User: What surface of the target, a VOC family protein from Actinomycetota, does this minibinder cover?

Target sequence: MELRIVRHTTRFDAACRFYGDVLGWPVTREWPAGDGQGRGRIFGYGDTARVELIEHTRQAEVSGLFLSVEHPDVATLHDTFAAAGVPILRGLADQPWGHRNLAVHDPTGLEVVFFQPL

Starting binder: MSEEEAERLARELVERIARGESIETVFTEFGEVLARGDEKYFRALARYAERYLRSGRPEPEIREDVRIVARALEMYGDSESARRVERALDA

Modelled complex:
């Protein structure tokens, strides 16, 4: 069983580099453009969570919504983002609820918060 | 964003890096602008970074920070803007 977050984007290649190359998430499915639909790619996070990217001619802004993603070593992730030219919007910080976290935007403008239970 | 605002923000980012401010601090403060993908801003950023690289011989650490700007241009902007800066880094 899967939960998929689906993002239509004008920044398909960059978003795929973010989830695939920078984050290292495996591709679980992909397809070419066809039948009036842009190309797509699904990145897996664990057994059931998925980020699905679909290339589109328009990209809506996103507000009031972000991904919250558990990561085993947020401090190392911080350094990876810095080296890749991904700005750290907030963090690295240890929060009073027992998480170490940071936040970035993916290339589609979607905010992604990474947290590590301490 | 207006052309004038894009140029002002791009110049400021490059000037702060050129002064030796931490790339992490600069990117945190410019993170929202970088993430918006505004075409005018990225063209200006590439132009100011290129101009800076050609104006002198920045220290190796500052050159590496400008290389991180090129990576941000590729991630959030466009490949032509990124390649413009990369060519100047390689010159």
């Amino acid at each position: 069983m899967e939960l998929r977050i689906v993002r239509h984007t004008t920044r398909f290649d960059a978003a795929c580099r973010f989830y695939g190359d920078v984050l290292g998430w495996p591709v679980t499915r992909e397809w070419p453009a066809g039948d009036g639909q842009g190309r797509g790619r699904i990145f897996g996070y664990g057994d059931t969570a998925r980020v699905e990217l679909i290339e589109h001619t328009r990209q809506a802004e996103v507000s009031g919504l972000f991904l919250s993603v558990e990561h085993p070593d947020v401090a190392t992730l911080h350094d990876t983002f810095a080296a890749a030219g991904v700005p750290i919007l907030r963090g690295l910080a240890d929060q009073p609820w027992g998480h170490r976290n940071l936040a970035v935007h993916d290339p589609t403008g979607l905010e992604v918060v990474f947290f590590q239970p301490l | 964003m207006s052309e004038e605002e894009a140029e002002r923000l791009a110049r400021e980012l490059v000037e702060r890096i050129a002064r030796g401010e931490s790339i992490e601090t600069v990117f945190t403060e410019f993170g929202e602008v970088l993430a918006r993908g505004d075409e005018k801003y990225f063209r200006a950023l590439a132009r100011y970074a290129e101009r800076y690289l050609r104006s002198g011989r920045p220290e190796p650490e500052i050159r590496e920070d400008v290389r991180i700007v090129a990576r941000a241009l590729e991630m959030y902007g466009d490949s032509e803007s990124a390649r413009r800066v990369e060519r100047a880094l390689d010159a």

Reply: The binder's helices 2 and 4 cover the target's Gly85–Ile88 loop, nearby His105 and Pro107, and a patch formed by Arg11, Arg17 and Phe18. Every structure here, and every gain, loss or tie, is a computational estimate.

User: What does mutating the binder to E24Y/Y76H do?

Reply: Glu24 hydrogen-bonds to target His78. Tyr76 lies against target Val86, Pro87 and Pro107 and hydrogen-bonds to Arg11 and the His105 backbone. The variant ranks far lower, with no reliable placement. Histidine may be too short and polar to replace Tyr76.

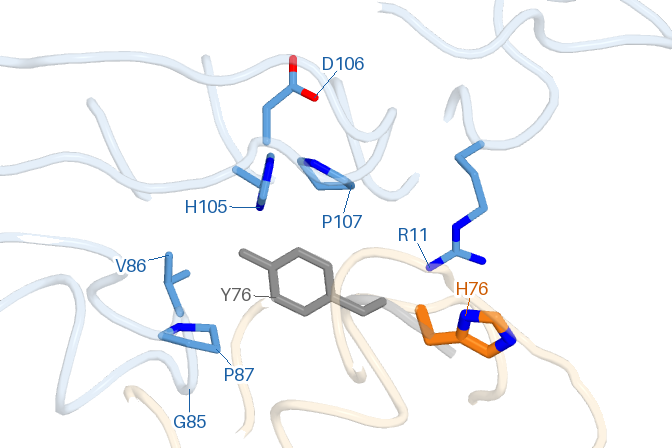
Y76H, overlaid on the parent pose near target Pro87 and Pro107, with the old side chain gray, the new orange and target residues blue. The close-ups each come from a single predicted structure, whose polar contacts are dashed; some don't hold up in repeat predictions, and the text doesn't count them.

User: And A35Q/A72P?

Reply: Ala35 rests against target His105, and Ala72 against Gly85. The pair is predicted to weaken binding greatly, leaving the pose uncertain. Proline lacks a backbone NH and may disrupt helix 4.

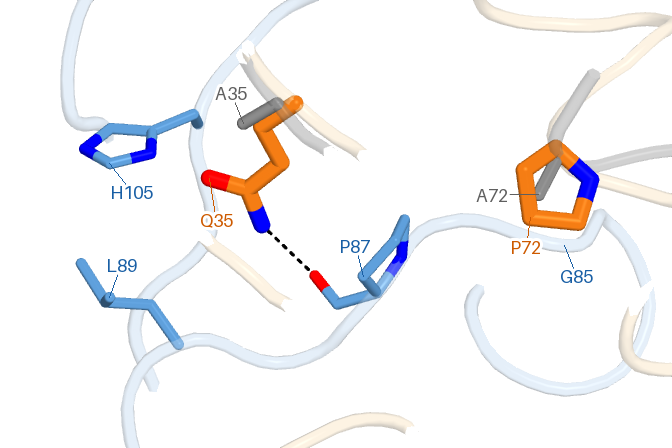
A35Q/A72P near target Gly85 and His105.

User: What about E24D/R71P?

Reply: Glu24 bonds to target His78, while Arg71 touches Ala84 and hydrogen-bonds to the Ala83 backbone. This variant ranks worse. Asp24 has no lasting contact, and Pro71 meets target Ala84 and Gly85 without the hydrogen bond. Lost bonds or helix strain could be responsible.

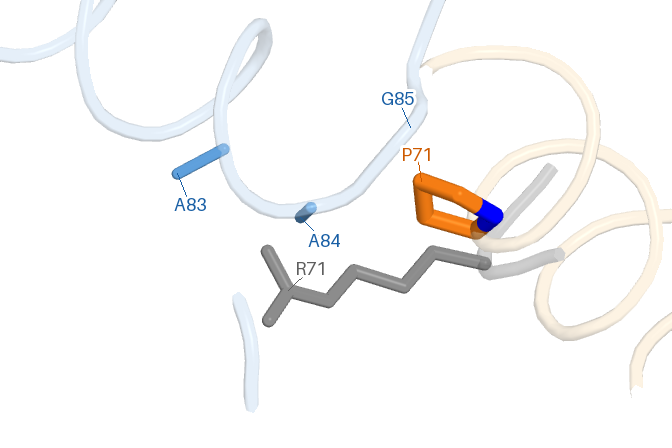
R71P beside target Ala83, Ala84 and Gly85.

User: How does F27Y/E74T fare?

Reply: Phe27 covers target Gly85 and Pro87, and Glu74 forms a salt bridge with Arg17. The modelled interaction gets weaker. Tyr27 keeps the same partners and Met75 gains contact with target Arg17, but Thr74 retains only a backbone hydrogen bond. The missing charge pair is a plausible cause.

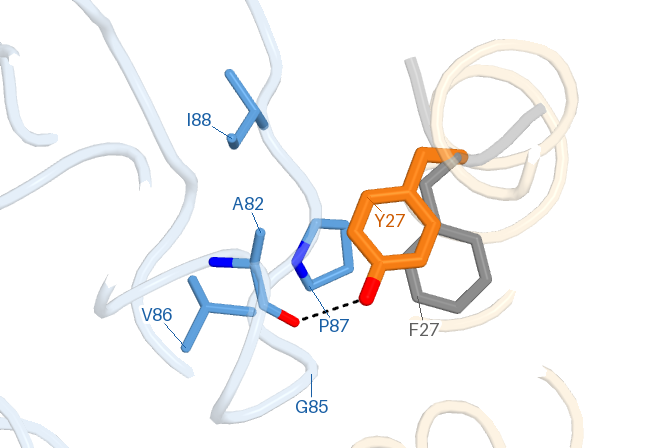
F27Y beside target Gly85 and Pro87.

User: And E32L/R71N/M75Y?

Reply: Glu32 grazes target Leu89 and His105, and Arg71 meets Ala83 and Ala84. Met75 nestles against target Phe18 and Pro107, its backbone bonded to Arg11. The combination is predicted to impair binding severely, and no dependable pose emerges. A rigid ring may fit poorly where flexible methionine sits.

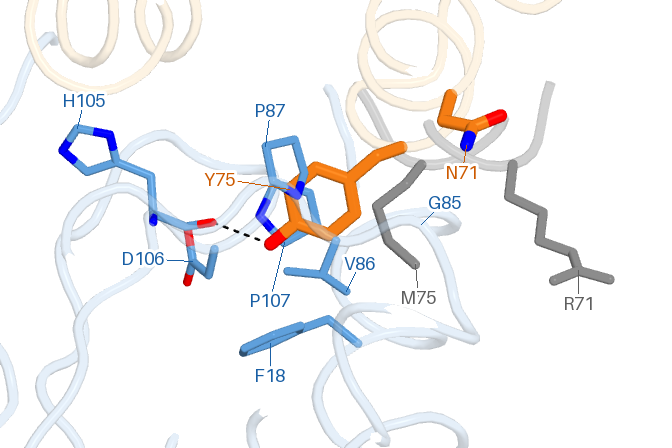
M75Y and R71N near target Phe18, Val86 and Pro107.

User: What happens with L34M/M75N/Y76F?

Reply: Leu34 touches target Pro87, while Met75 and Tyr76 cover the hydrophobic patch around Pro107. The variant ranks much worse and cannot be placed reliably. Asparagine gives up nonpolar surface and phenylalanine lacks tyrosine's hydroxyl; either could matter.

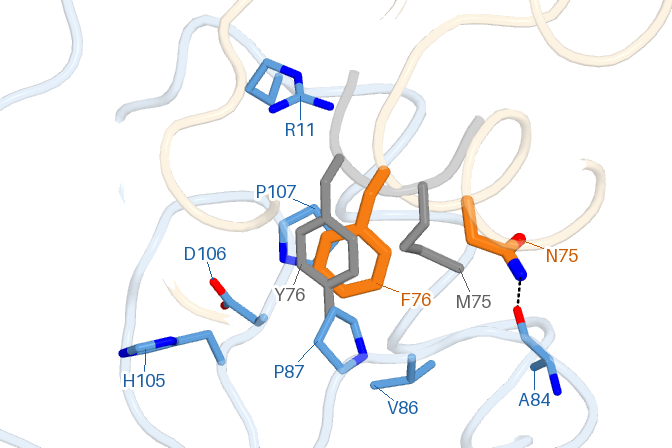
Y76F and M75N near target Val86, His105 and Pro107.

User: What about E24Y/A35H?

Reply: Glu24 and Ala35 contact target His78 and His105, respectively. Binding is predicted to weaken sharply. Tyr24 leans on His78, His35 touches target Leu89 and bonds to the Pro87 and His105 backbones, and Tyr76 reaches Asp106. However, Thr28, Glu74 and Tyr76 lose hydrogen bonds to target Ile88, Arg17 and Arg11, so the new contacts may come at the expense of the wider fit.

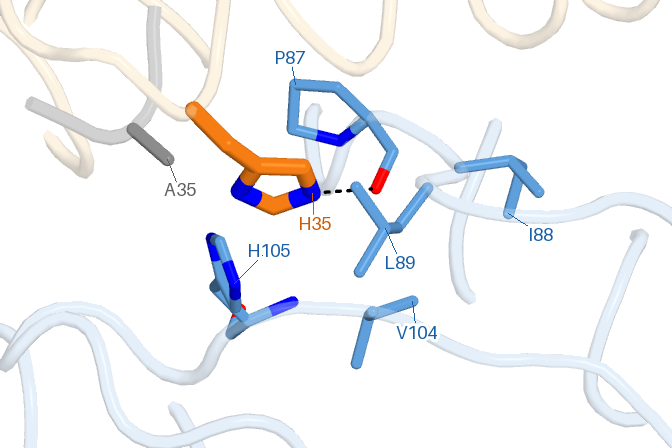
A35H among target Pro87, Leu89 and His105.

User: And E24K/Y76D?

Reply: Glu24 bonds to target His78, and Tyr76 spans Val86, Pro87 and Pro107. The modelled interaction gets far weaker, with no trustworthy pose. Aspartate puts a charge against nonpolar residues, which is probably costly.

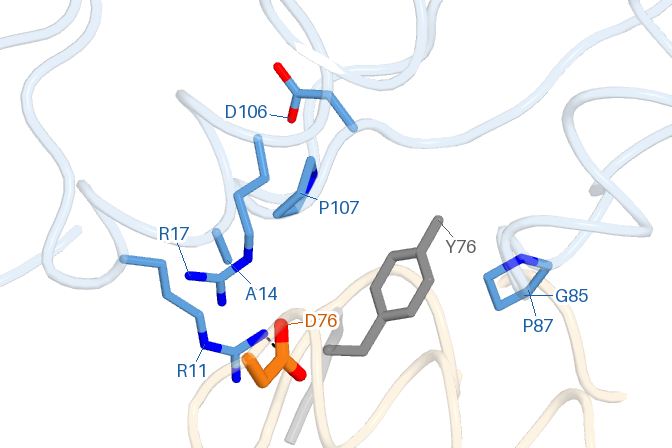
Y76D near target Arg11, Pro87 and Pro107.

User: How about E24D/F27L?

Reply: Glu24 bonds to target His78, and Phe27 covers Gly85 and Pro87. The ranking is essentially unchanged, so the parent sequence stays. Asp24 only brushes target His78 and Ala82, and Leu27 still meets Pro87. Neither that hydrogen bond nor the aromatic ring seems essential.

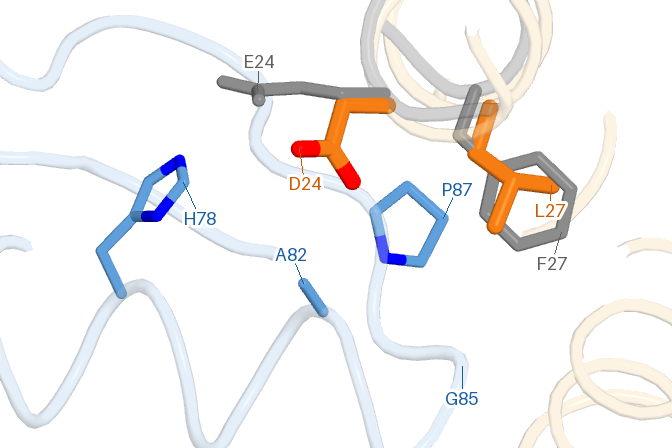
F27L/E24D near target His78, Gly85 and Pro87.

User: What does L34Y/E74S/Y76F do?

Reply: Leu34 touches target Pro87, Glu74 pairs with Arg17, and Tyr76 bonds to the His105 backbone. This variant ranks far lower, its placement unresolved. Losing both the carboxylate and the tyrosine hydroxyl may explain it, though added bulk at 34 could contribute.

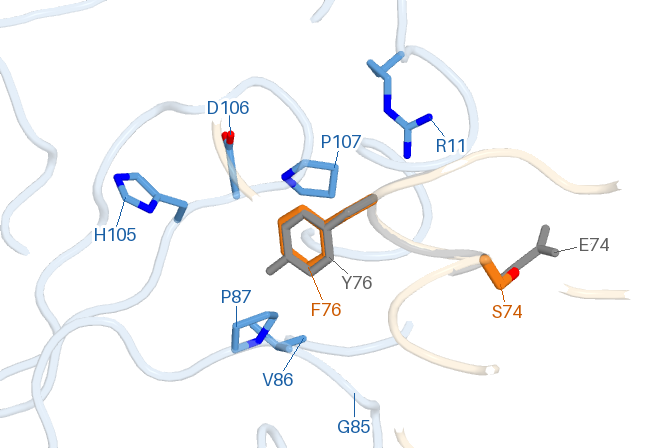
Y76F and E74S near target Arg11, His105 and Pro107.

User: And G31F/Y76E?

Reply: Gly31 lies just within reach of target Pro87 and Leu89, and Tyr76 sits against Val86, Pro87 and Pro107. The pair is predicted to impair binding heavily, without a credible pose. Glutamate probably suits that nonpolar patch poorly, and Phe31 may crowd the loop.

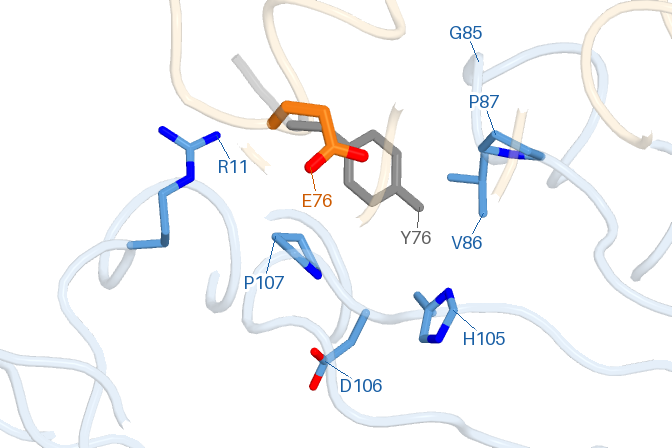
Y76E, overlaid on the parent pose near target Val86, Pro87 and Pro107.

User: What about A35N/G77D?

Reply: Ala35 touches target His105, and the Gly77 backbone bonds to Arg11. The variant ranks much lower, and its position is uncertain. Glycine may allow a backbone shape at the helix end that aspartate resists.

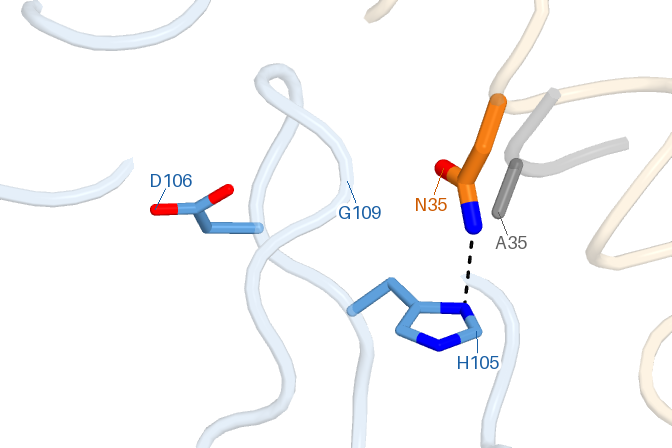
A35N near target His105 and Asp106.

User: And T28F/A35R/R71W?

Reply: Thr28 and Arg71 hydrogen-bond to the backbones of target Ile88 and Ala83, and Ala35 meets His105. The modelled interaction gets much weaker, with no clear arrangement. Together, these bulky replacements may keep the helices from seating.

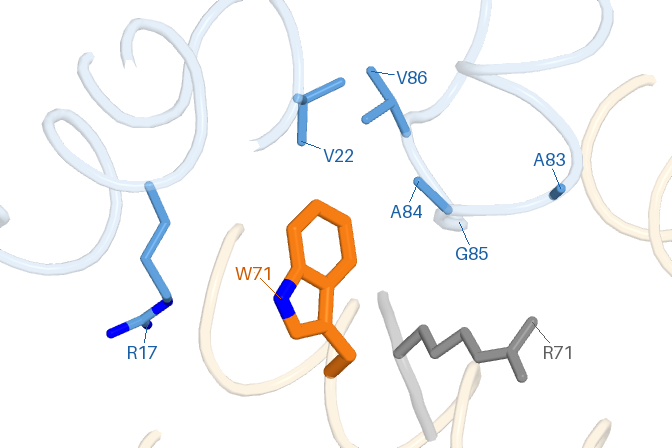
R71W near target Arg17, Ala83 and Ala84.

User: How does T28S/G31E/V33I fare?

Reply: Thr28 bonds to the target's Ile88 backbone, Gly31 skims Pro87 and Leu89, and Val33 has no lasting contact. The variant is predicted to improve binding and becomes the parent sequence. Ser28 keeps the bond, Ile33 stays off the target, and Glu32 settles against Leu89. Glu31 lies along target Pro87, Ile88 and Leu89 and hydrogen-bonds to His105's side chain and backbone. It probably fills a gap left by glycine, although its contribution is not isolated.

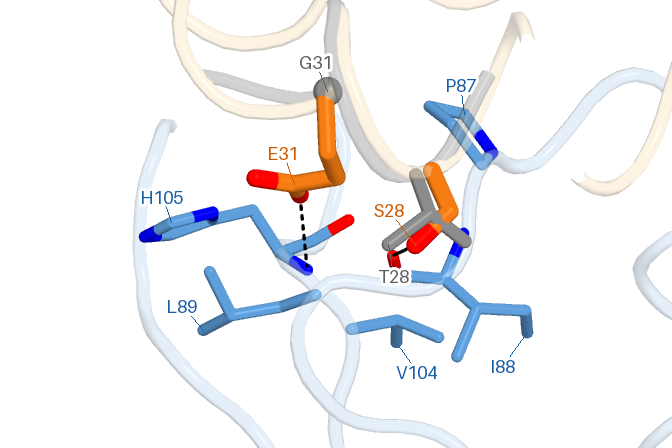
G31E and T28S near target Pro87, Ile88 and His105.

User: From that parent, what does E32M/Y76K do?

Reply: Glu32 now touches target Leu89, and Tyr76 still covers Val86, Pro87 and Pro107. Binding is predicted to weaken greatly, with no dependable pose. Lysine removes the ring and brings positive charge near target Arg11, both probably unfavorable.

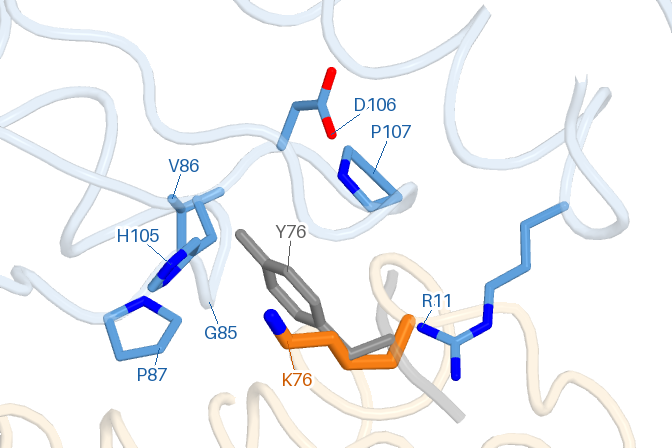
Y76K, overlaid on the parent pose near target Arg11, Pro87 and Pro107.

User: And E31F/M75V?

Reply: Glu31 bonds to target His105, while Met75 contacts Phe18, Val86 and Pro107. The variant ranks far worse and has no reliable placement. Phenylalanine cannot make glutamate's hydrogen bonds, and valine may be too short to replace methionine.

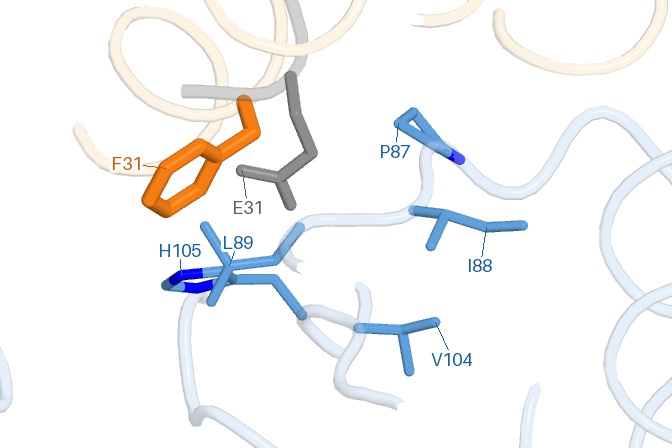
E31F near target Pro87, Leu89 and His105.

User: What about A35L/I68V?

Reply: Ala35 rests on target His105, and Ile68 lightly touches Ala82, Ala83 and Gly85. The modelled interaction gets stronger, making this the parent sequence. Leu35 reaches target Pro107, the backbones of Leu34 and Leu35 bond to Arg11, and Met75 engages Arg17. Val68 stays peripheral. Ser28 loses its bond to target Ile88, and Glu31 leaves Ile88 and Leu89. The binder seems to shift, perhaps because leucine offers Pro107 a nonpolar partner.

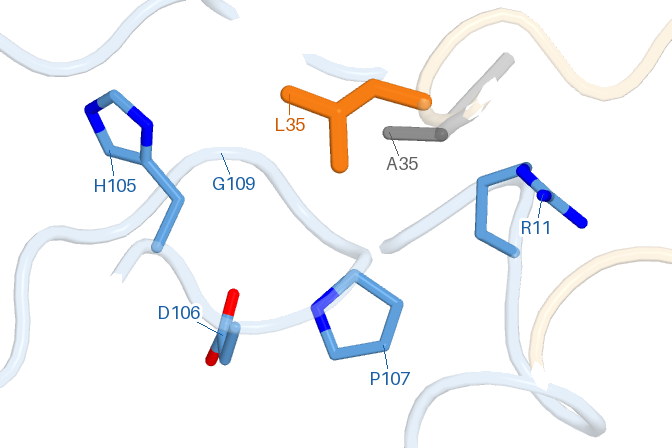
A35L near target Arg11 and Pro107, with the old binder overlaid on the new pose.

User: And E24Q/F27L?

Reply: Glu24 now only grazes target His78, and Phe27 covers Gly85 and Pro87. This variant ranks higher and is carried forward as the parent sequence. Gln24 brushes target Ala82 and Ile88, and Leu27 sits on Gly85. Met75 trades target Pro107 for Val86, and Leu34 leaves Pro87. These contacts do not clearly explain the gain. F27L was neutral alongside E24D, so Gln24 or the changed parent may matter.

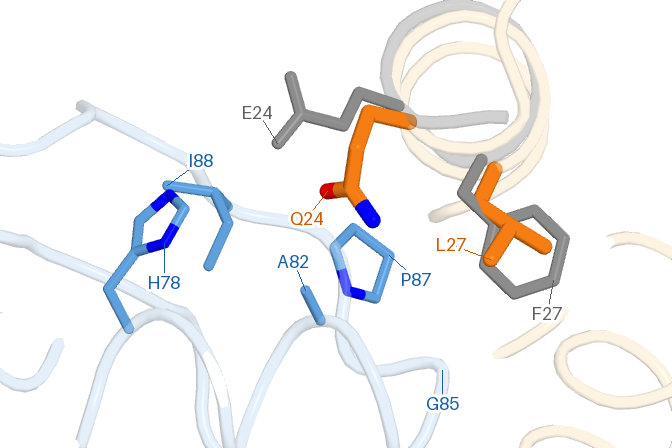
F27L/E24Q near target Ala82, Gly85 and Ile88.

User: What does L27H/L35A do?

Reply: Leu27 touches target Gly85, and Leu35 meets Pro107 and bonds through its backbone to Arg11. The pair is predicted to impair binding substantially. His27 covers target Gly85 and Pro87, Ala35 returns to His105, and Ser28 and Glu31 regain their earlier loop contacts. Meanwhile, Ala72 leaves target Gly85, and Met75 and Gly77 lose backbone bonds to Arg17. This suggests Leu35 supports the shifted pose, though His27 may share the blame.

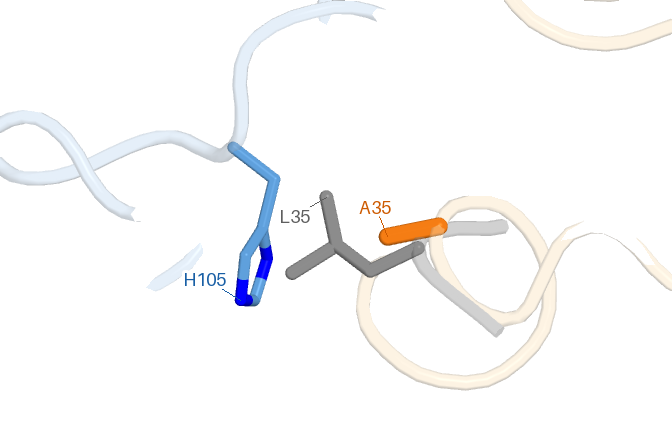
L35A near target His105, with the old binder overlaid on the new pose.

User: Which design ranks best overall, and what does this target want?

Reply: The best carries E24Q/F27L/T28S/G31E/V33I/A35L/I68V. It ranks far higher than the start, with a confidently predicted interface.

Final binder: MSEEEAERLARELVERIARGESIQTVLSEFEEILLRGDEKYFRALARYAERYLRSGRPEPEIREDVRVVARALEMYGDSESARRVERALDA

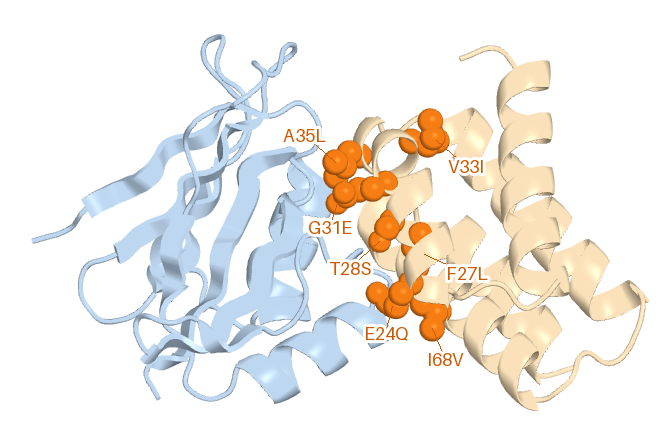
The final complex, with the target pale blue, the binder pale orange and side chains that differ from the start as orange spheres.

On helix 4, the predictions favor flexible, nonpolar Met75 against target Phe18, Val22 and Val86, and aromatic Tyr76 against Val86, Pro87 and Pro107. Every variant replacing either ranks far lower, even with Phe76, though all carry other mutations. Small Ala72 sits against target Gly85, and Arg71 against Ala84. The backbones of Glu74, Met75 and Gly77 bond to target Arg17, and those of Leu35 and Tyr76 to Arg11.

On helix 2, they favor a hydrogen-bonding glutamate at 31 for target His105, a nonpolar leucine at 35 for Pro107, and leucine at 27 over Gly85. Positions 24, 28, 33 and 68 accept conservative changes.

They argue against proline in helix 4, charge at 76, phenylalanine at 31, polar side chains at 35, and local contacts gained at the cost of hydrogen bonds to target Arg11 and Arg17.